Biochemist: The target is a Streptomyces type II toxin-antitoxin system RelE/ParE family toxin: MAYRIAYASQAETARRRLPAPRRSALDKAMKSTIGTNPYGHGSVEAKPGERDYREATVPSADAIVVYYISAPDVLTITAVKLITF

The starting antibody Fv, numbered sequentially along each chain, is: VH: EVQLVQSGAEVKKPGESLKISCKGSGYTFTDHSIGWVRQMPGKGLEWMGDIILEDSFTTYSEKFKVQVTISADKSISTAYLQWSSLKASDTAMYYCARGLYDERSSYQMIYDYWGQGTLVTVSS VL: DIVMTQTPLSLSVTPGQPASISCRSSQSLYNKYYNSFLHWYLQKPGQSPQLLIYKVSNRASGVPDRFSGSGSGTDFTLKISRVEAEDVGVYYCSQEFDVPLTFGQGTKVEIK

Co-folded model of the target and the binder:
């Protein structure tokens, strides 16, 4: 099951500020990792006890992403923080 | 010899419009961003916003978002800062500055070259 | 907005003596893997600001090795090992961890 990836808050601004090749690499990496299993890929709870609020390193994009996972019937991941290197 | 050359000092009245410029030379203009920084008389530095020249994407500090417009003309390597209606409180020095570009990271808000500044005086 | 607080706001130094300027952020500028979002500028009297230190500890081109930066998380320090007359001006820290970019209020360094 594939999740739709949305960007909001700081993450949308940070994504728009990437050079186009890096932005494409981020989009692809998010879709192929977090988008296929948002609880996997080395992700951790960004705040203890909040299972659906996660932080993950996305090595292929040189980025760290903080995101929410939607209710099961919505199938949406919303990135809210993006740190790039 | 990277250079950012800003337009000259301005004396304006409240309610008037103004567009100041920042011309870059000595580098590939579209590889970088241009940030705008305000310094009120006797005060510190305030980031107003910037423009990424590759696609003209602008980012504003919320404080300045409705007060100014940042734009650029890539064909003449020039960035602009403009007001539709100046206020006396807009009296300040305005600097443009070039952001670092690192192909391995994002456009960075690290300003390695600065313009000479444009003094804007708004008074009756 | 991330607030950057510099101490001291003013510093009077005997030539050849060390100087140290502190910059504290209202929230961590450090993800557990990366610490590169704190920069320093110098504005000499009557001049535009100039980049001094970027990414905490990297000297900009042409900056003498008597300038060094350090720190992590919320606490950052700029050190001048031996202050010279040409070092007079106002020093600003800045963060680019989050938009908007913010500066410290500045530290005026002068020779006594």
């Amino acid at each position: 099951m594939a999740y739709r990836i949305a960007y909001a808050s700081q993450a949308e601004t940070a994504r728009r500020r990437l050079p186009a090749p890096r932005r494409s690499a981020l989009d692809k990496a998010m879709k192929s990792t977090i988008g296929t299993n948002p609880y996997g890929h080395g992700s951790v709870e960004a705040k203890p006890g909040e299972r659906d609020y996660r932080e993950a390193t996305v090595p292929s994009a040189d980025a760290i992403v903080v995101y929410y996972i939607s209710a099961p019937d919505v199938l949406t991941i919303t990135a809210v923080k993006l740190i790039t290197f | 010899e990277v250079q950012l050359v800003q337009s000259g000092a301005e004396v304006k009245k409240p309610g008037e419009s103004l567009k100041i410029s920042c011309k870059g030379s000595g580098y590939t203009f579209t590889d970088h961003s241009i940030g705008w920084v305000r310094q009120m008389p006797g005060k510190g530095l305030e980031w107003m916003g910037d423009i990424i020249l590759e696609d003209s994407f602008t980012t504003y500090s919320e404080k300045f978002k409705v007060q100014v417009t940042i734009s650029a003309d890539k064909s003449i390597s020039t960035a602009y800062l403009q007001w539709s209606s100046l206020k006396a409180s807009d009296t300040a020095m305005y600097y443009c500055a070039r952001g670092l570009y690192d192909e391995r990271s994002s456009y960075q808000m690290i300003y390695d070259y600065w313009g000479q500044g444009t003094l804007v005086t708004v008074s009756s | 907005d991330i607030v950057m607080t510099q101490t001291p706001l003013s510093l009077s130094v005997t030539p050849g003596q060390p100087a140290s300027i502190s910059c504290r952020s209202s929230q961590s500028l450090y993800n557990k893997y990366y610490n590169s979002f704190l920069h320093w500028y110098l504005q000499k009297p009557g001049q535009s600001p100039q980049l001094l230190i970027y990414k905490v500890s990297n000297r900009a081109s042409g900056v003498p090795d008597r300038f060094s930066g350090s720190g992590s998380g919320t606490d950052f320090t700029l050190k001048i090992s031996r202050v010279e007359a040409e070092d007079v001006g106002v020093y600003y820290c800045s963060q680019e961890f989050d938009v908007p970019l913010t500066f410290g209020q500045g530290t005026k360094v002068e020779i006594k």

Structural biologist: The structures and binding effects, however plausible, are predictions rather than measurements.

Biochemist: What happens to binding with I to F at VH position 52 and Y to S at VL position 34?

Structural biologist: Predicted binding deteriorates sharply. VH I52 originally rests against target R17, and VL Y34 against target F85. The variant has no reliable placement, leaving the cause unclear. The starting design remains our template.

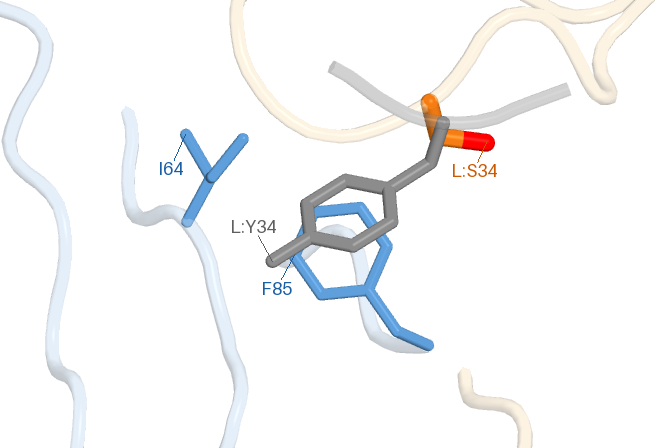
Y (gray) to S (orange) at VL position 34, with target I64 and F85 in blue. Throughout, dashed lines are the polar contacts of just the one model drawn; the discussion ignores those that don't recur across predictions.

Biochemist: How do S to G at VH position 105 and S to T at VH position 106 affect recognition?

Structural biologist: Modelled recognition looks essentially the same. Both serines only graze the target. VH T106 settles against target R17 and L18, but VH R104 trades its backbone hydrogen bond to target R22 for a salt bridge to D62. Gains and losses may cancel, and the template stays.

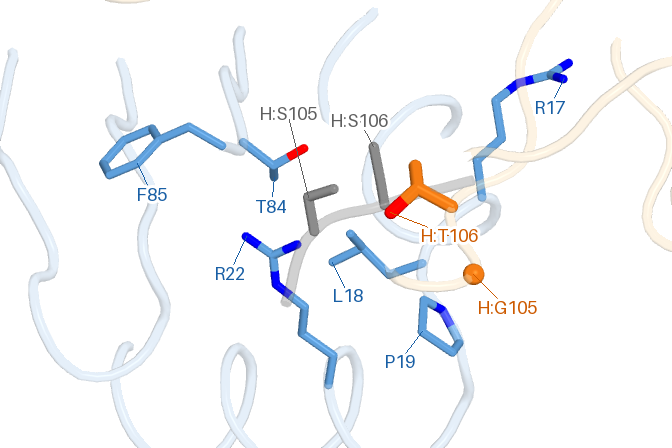
S to G at VH position 105 and S to T at 106, with target R17, L18 and P19.

Biochemist: What would you expect from S to Q at VH position 105 and M to K at VH position 109?

Structural biologist: Expect much weaker binding, so neither is kept. VH S105 makes little contact, while VH M109 lies against target R17. Lysine might repel that arginine, but there is no trustworthy pose to check.

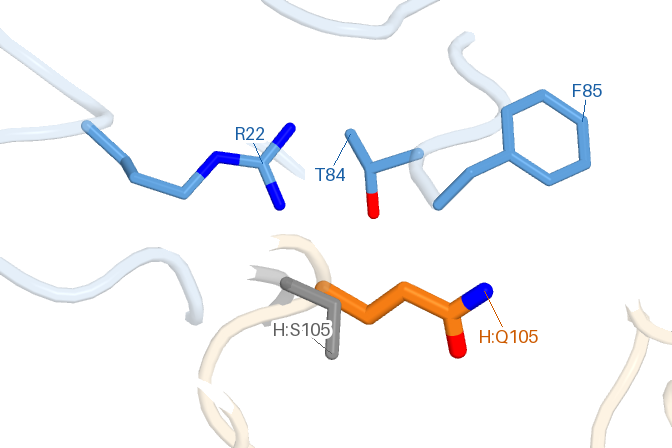
S to Q at VH position 105, overlaid on the template's pose, with target R22, T84 and F85.

Biochemist: What happens with N to Y at VL position 31 and F to Y at VL position 97?

Structural biologist: Predicted binding stays level. VL N31 touches target I83; tyrosine also reaches I64 and hydrogen-bonds to E55. VL Y97 newly meets target K81, while VH R104 loses its bond to target R22. The added contacts bring no clear benefit, so the template stands.

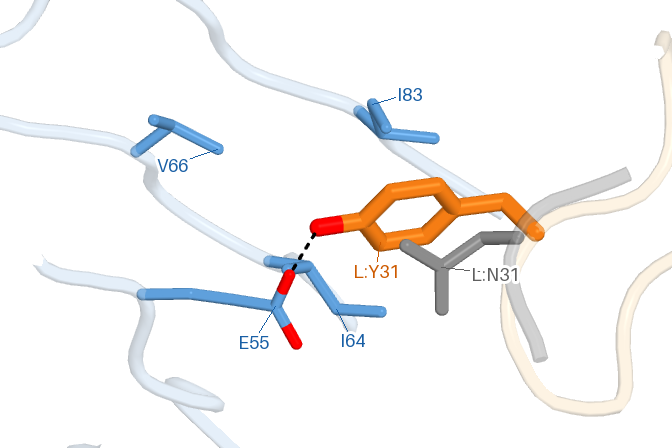
N to Y at VL position 31, with target E55, I64, V66 and I83.

Biochemist: Can you help me understand R to K at VH position 104 with Q to L at VH position 108?

Structural biologist: Predicted recognition improves, making this the template. VH K104 keeps the backbone bond to target R22 and adds packing against F85. VH L108 brushes target R17, where glutamine had no lasting contact. Target R17 also gains a backbone bond from VH Y107 but loses its bond to VH T59. Either swap could be responsible.

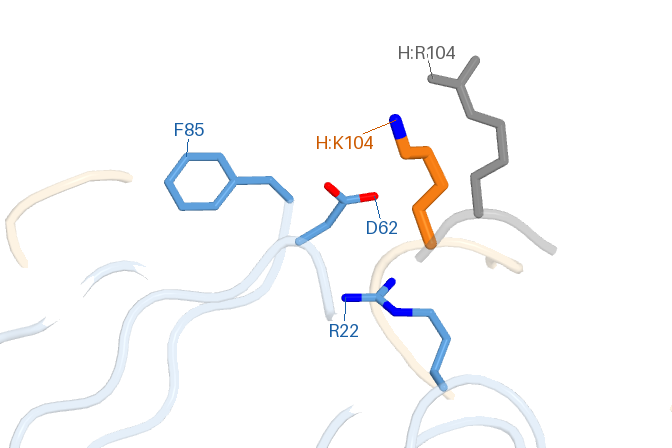
R to K at VH position 104, with target R22, D62 and F85.

Biochemist: What should I expect from E to G at VH position 103 and K to R at VH position 104?

Structural biologist: Expect roughly unchanged binding. Glycine loses a faint touch on target R22, and arginine exchanges contacts with target R22 and F85 for a salt bridge to D62. Either positive side chain seems acceptable here, but the template is unchanged.

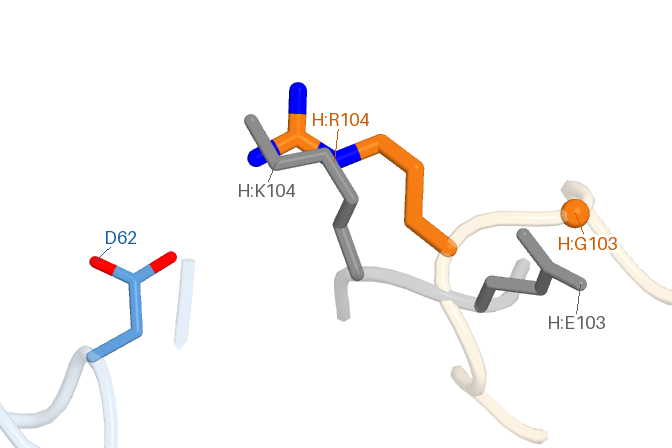
E to G at VH position 103 and K to R at 104, with the template overlaid on the new pose beside target D62.

Biochemist: What happens with F to Y at position 57, K to F at 104 and S to W at 105 in VH, plus V to T at VL position 99?

Structural biologist: Computed binding falls steeply, and none is kept. In the template, VH F57 leans on target R16, the VH K104 and S105 backbones bond to target R22 and T84, and VL V99 skims target T13. Large rings might crowd the VH loop, though no dependable pose emerges.

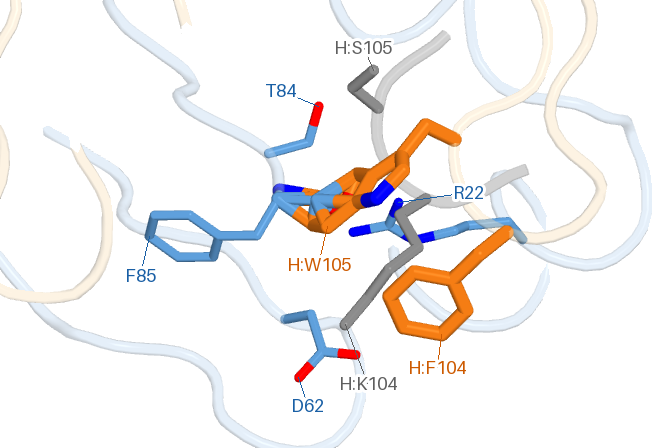
K to F at VH position 104 and S to W at 105, with target R22, D62, T84 and F85.

Biochemist: How does recognition respond to I to W at position 52 and M to F at 109 in VH, with N to I at position 31 and Y to F at 33 in VL?

Structural biologist: Modelled recognition improves, and all four enter the template. The pose shifts. VH W52 keeps the contact with target R17, offering a broad ring suited to arginine's flat end, while VH F109 only grazes it. VL residue 31 moves from target I83 to E55 and I64. VL F33 loses tyrosine's packing and its bond to target E55, while VH T59 and K104 gain hydrogen bonds to target T13 and T84. No single swap can take the credit.

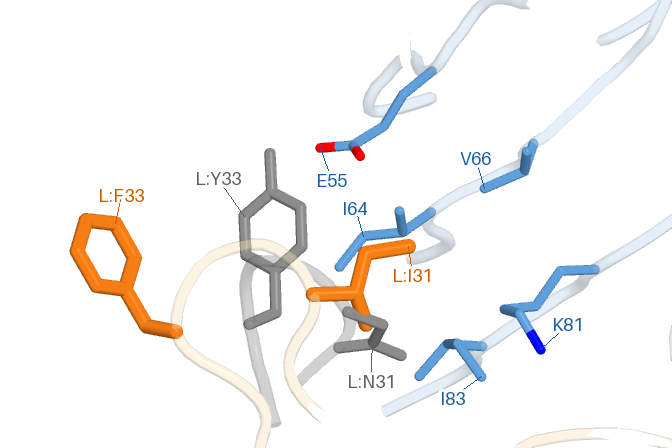
N to I at VL position 31 and Y to F at 33, with the earlier binder overlaid on the new pose beside target E55, I64 and I83.

Biochemist: What would you expect from S to G at VH position 105 and S to T at VH position 106 on this template?

Structural biologist: Expect stronger binding; both carry forward. VH G105 makes a backbone hydrogen bond to target T84, which serine hardly touched. VH T106 retains a bond to the target T84 backbone, though serine's bond to L82 goes. Glycine's flexibility may help the loop fit this strand. The same pair was neutral earlier, so context seems to matter.

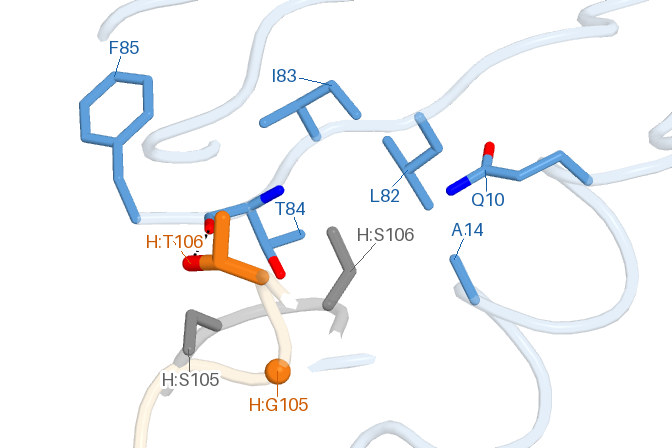
S to G at VH position 105 and S to T at 106, with target L82, I83, T84 and F85.

Biochemist: What happens when VL carries K to G at position 32, F to L at 37, D to N at 98 and V to L at 99?

Structural biologist: Predicted binding deteriorates, so the template holds. The salt bridges from VL K32 to target E55 and VL D98 to target K81 become hydrogen bonds. VL L37 scarcely reaches target I83, unlike phenylalanine, while VL L99 still meets target Q10. Lost charge pairing and looser packing are plausible causes.

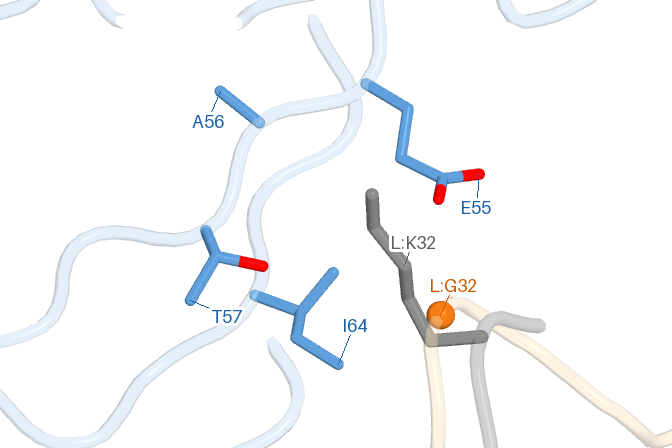
K to G at VL position 32, with target E55, A56, T57 and I64.

Biochemist: How is recognition affected by F to M at VH position 109 and V to D at VL position 99?

Structural biologist: Predicted recognition suffers badly, and both are dropped. Methionine regains packing against target R17, and aspartate keeps contact with target Q10 while bonding to T13. However, VH T59 loses target T13, and VH K104 loses T84 and approaches the like-charged target R22. That rearrangement, or partly burying an acid, may outweigh the gains.

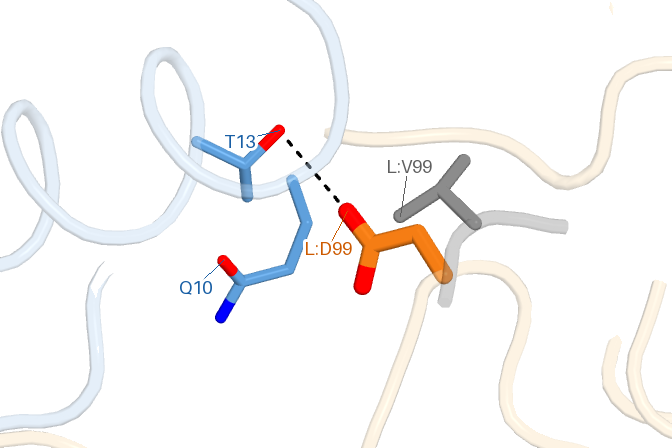
V to D at VL position 99, with target Q10 and T13.

Biochemist: What do you expect from W to I at VH position 52 and K to R at VL position 32?

Structural biologist: Expect weaker binding, so neither stays. Local contacts don't explain it: isoleucine still meets target R17, and arginine keeps the target E55 salt bridge while adding a bond to T57. The cost may lie elsewhere, as the VH T59 and K104 bonds to target T13 and T84 vanish again.

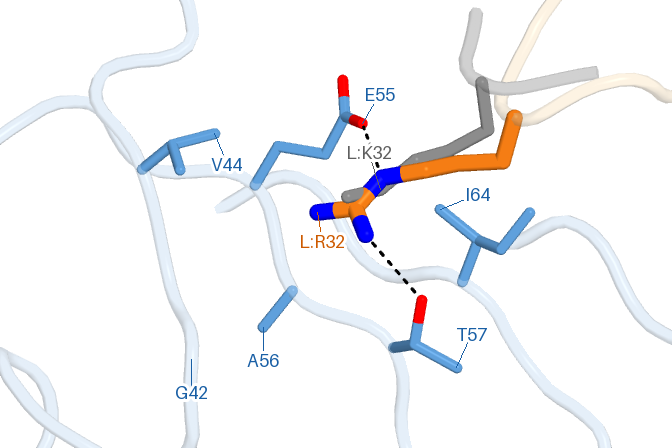
K to R at VL position 32, with target E55, T57 and I64.

Biochemist: What happens with F to Y at VH position 109 and D to Q at VL position 98?

Structural biologist: Modelled binding drops greatly, leaving the template in place. VH F109 only brushes target T13 and R17, whereas VL D98 pairs with target K81. Neutral glutamine cannot form that salt bridge, but without a credible pose the blame is uncertain.

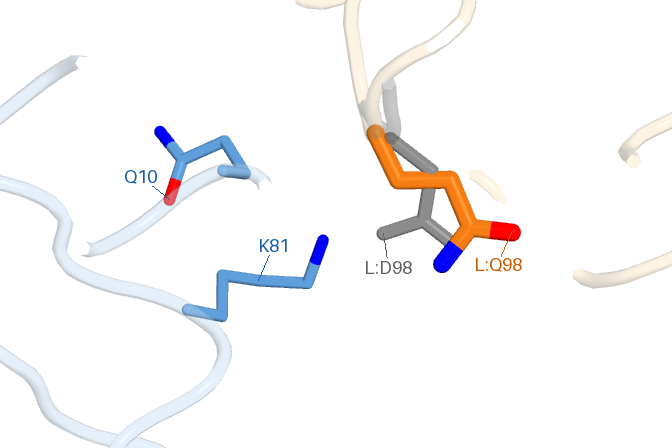
D to Q at VL position 98, overlaid on the template's pose, with target Q10 and K81.

Biochemist: What do L to F at VH position 108 and D to E at VL position 98 do to recognition?

Structural biologist: Predicted recognition suffers severely; neither is adopted. VH L108 nestles against target Q10, T13, A14 and R17, where a rigid ring may not fit. Glutamate keeps the charge facing target K81 but lengthens the reach. Both explanations are tentative, since the variant cannot be placed reliably.

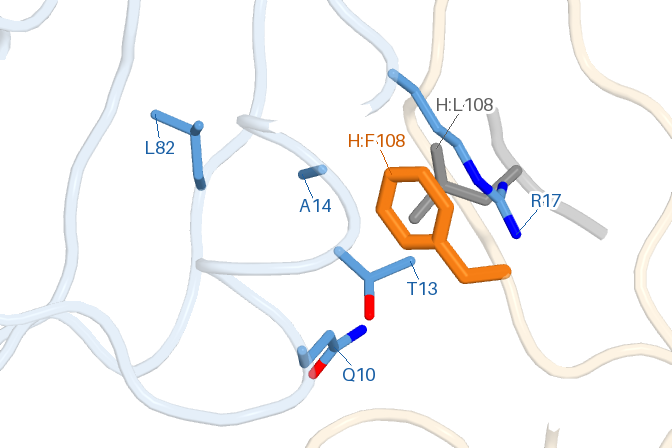
L to F at VH position 108, with target Q10, T13, A14 and R17.

Biochemist: What would you expect from G to H at VH position 105 and F to I at VL position 37?

Structural biologist: Expect far weaker binding, so the template remains. Histidine lies against target F85 but gives up glycine's backbone bond to T84, and isoleucine loses most of the packing against target I83. New hydrogen bonds from VH K104 and T106 apparently cannot compensate.

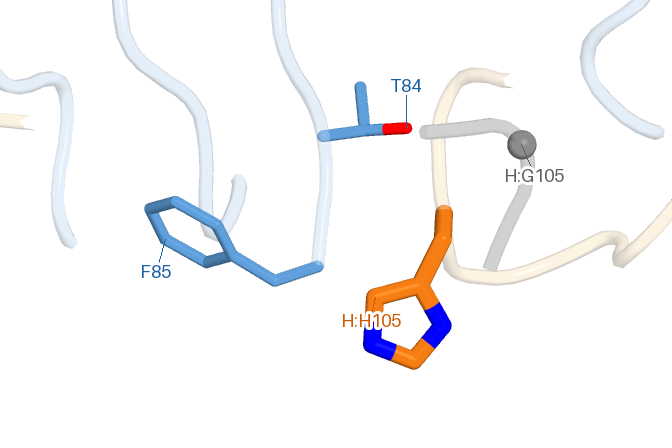
G to H at VH position 105, with target T84 and F85.

Biochemist: What happens with W to I at position 52 and F to Y at 109 in VH, plus I to T at position 31 and K to R at 32 in VL?

Structural biologist: Computed binding deteriorates heavily, and none carries forward. VH I52 still touches target R17, and VH Y109 adds a hydrogen bond to it. But both VL positions let go of target I64, although the E55 salt bridge survives. Losing that hydrophobic cover may contribute, alongside lost bonds to target T13 and T84.

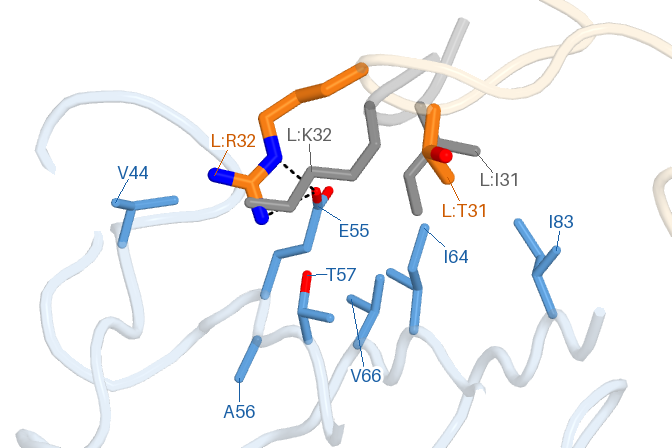
I to T at VL position 31 and K to R at 32, with target E55, I64 and I83.

Biochemist: How does recognition fare with S to T at position 33 and W to V at 52 in VH, plus F to Y at position 97 and P to T at 100 in VL?

Structural biologist: Predicted recognition is much poorer, so the template stays. The pose shifts, the small VH V52 hardly reaches target R17, and VL residue 97 leaves target K81 for I83. VH residue 33 and VL residue 100 make little or no contact either way, though replacing proline could loosen its loop.

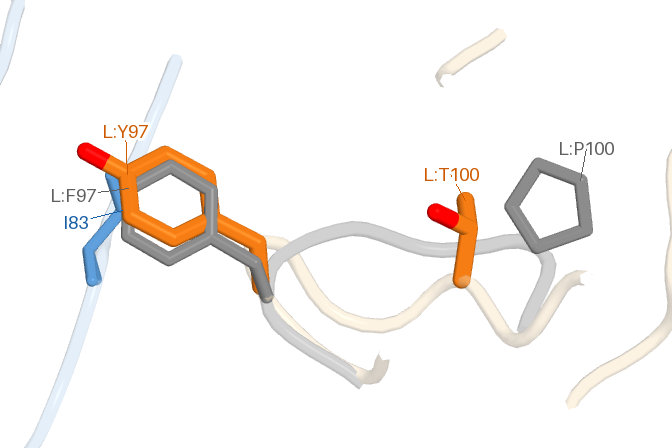
F to Y at VL position 97 and P to T at 100, with the template overlaid on the new pose beside target I83.

Biochemist: Which design comes out best?

Structural biologist: The template from step nine, combining the swaps of steps five, eight and nine. It has a confidently modelled interface and is predicted to bind far better than the start: VH: EVQLVQSGAEVKKPGESLKISCKGSGYTFTDHSIGWVRQMPGKGLEWMGDIWLEDSFTTYSEKFKVQVTISADKSISTAYLQWSSLKASDTAMYYCARGLYDEKGTYLFIYDYWGQGTLVTVSS VL: DIVMTQTPLSLSVTPGQPASISCRSSQSLYIKFYNSFLHWYLQKPGQSPQLLIYKVSNRASGVPDRFSGSGSGTDFTLKISRVEAEDVGVYYCSQEFDVPLTFGQGTKVEIK

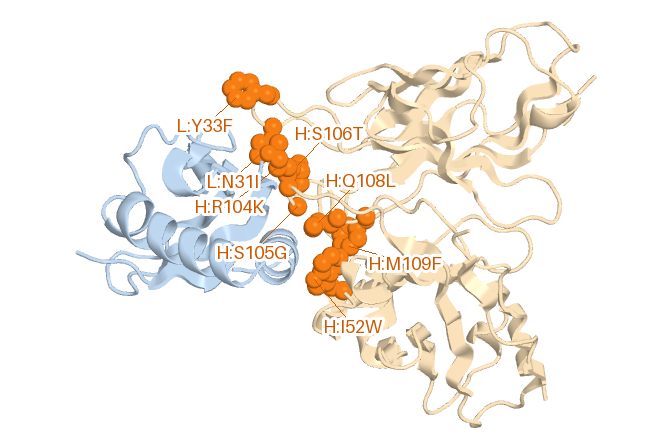
The final complex, with the target pale blue, the binder pale orange and side chains that differ from the start as orange spheres.

Biochemist: So what does this target want from a binder?

Structural biologist: Along the target helix, the predictions favor an acid and a broad ring around R17, supplied by VH D50 and W52. They also favor an aromatic at VH 57, a hydroxyl at VH 59 for target T13, and aliphatic side chains at VH 108 and VL 99.

At target T84, they favor backbone hydrogen bonding with VH K104, G105 and T106. Over target I64 and I83, they favor hydrophobic cover from VL I31, Y34 and F37, flanked by complementary charges: VL K32 for target E55, and VL D98, supported by VL F97, for target K81.

They argue against bulk at VH 105, a ring at VH 108, shrinking VH 52, an acid at VL 99 and removing the VL salt bridges. Each warning is an inference, since those swaps all came with others.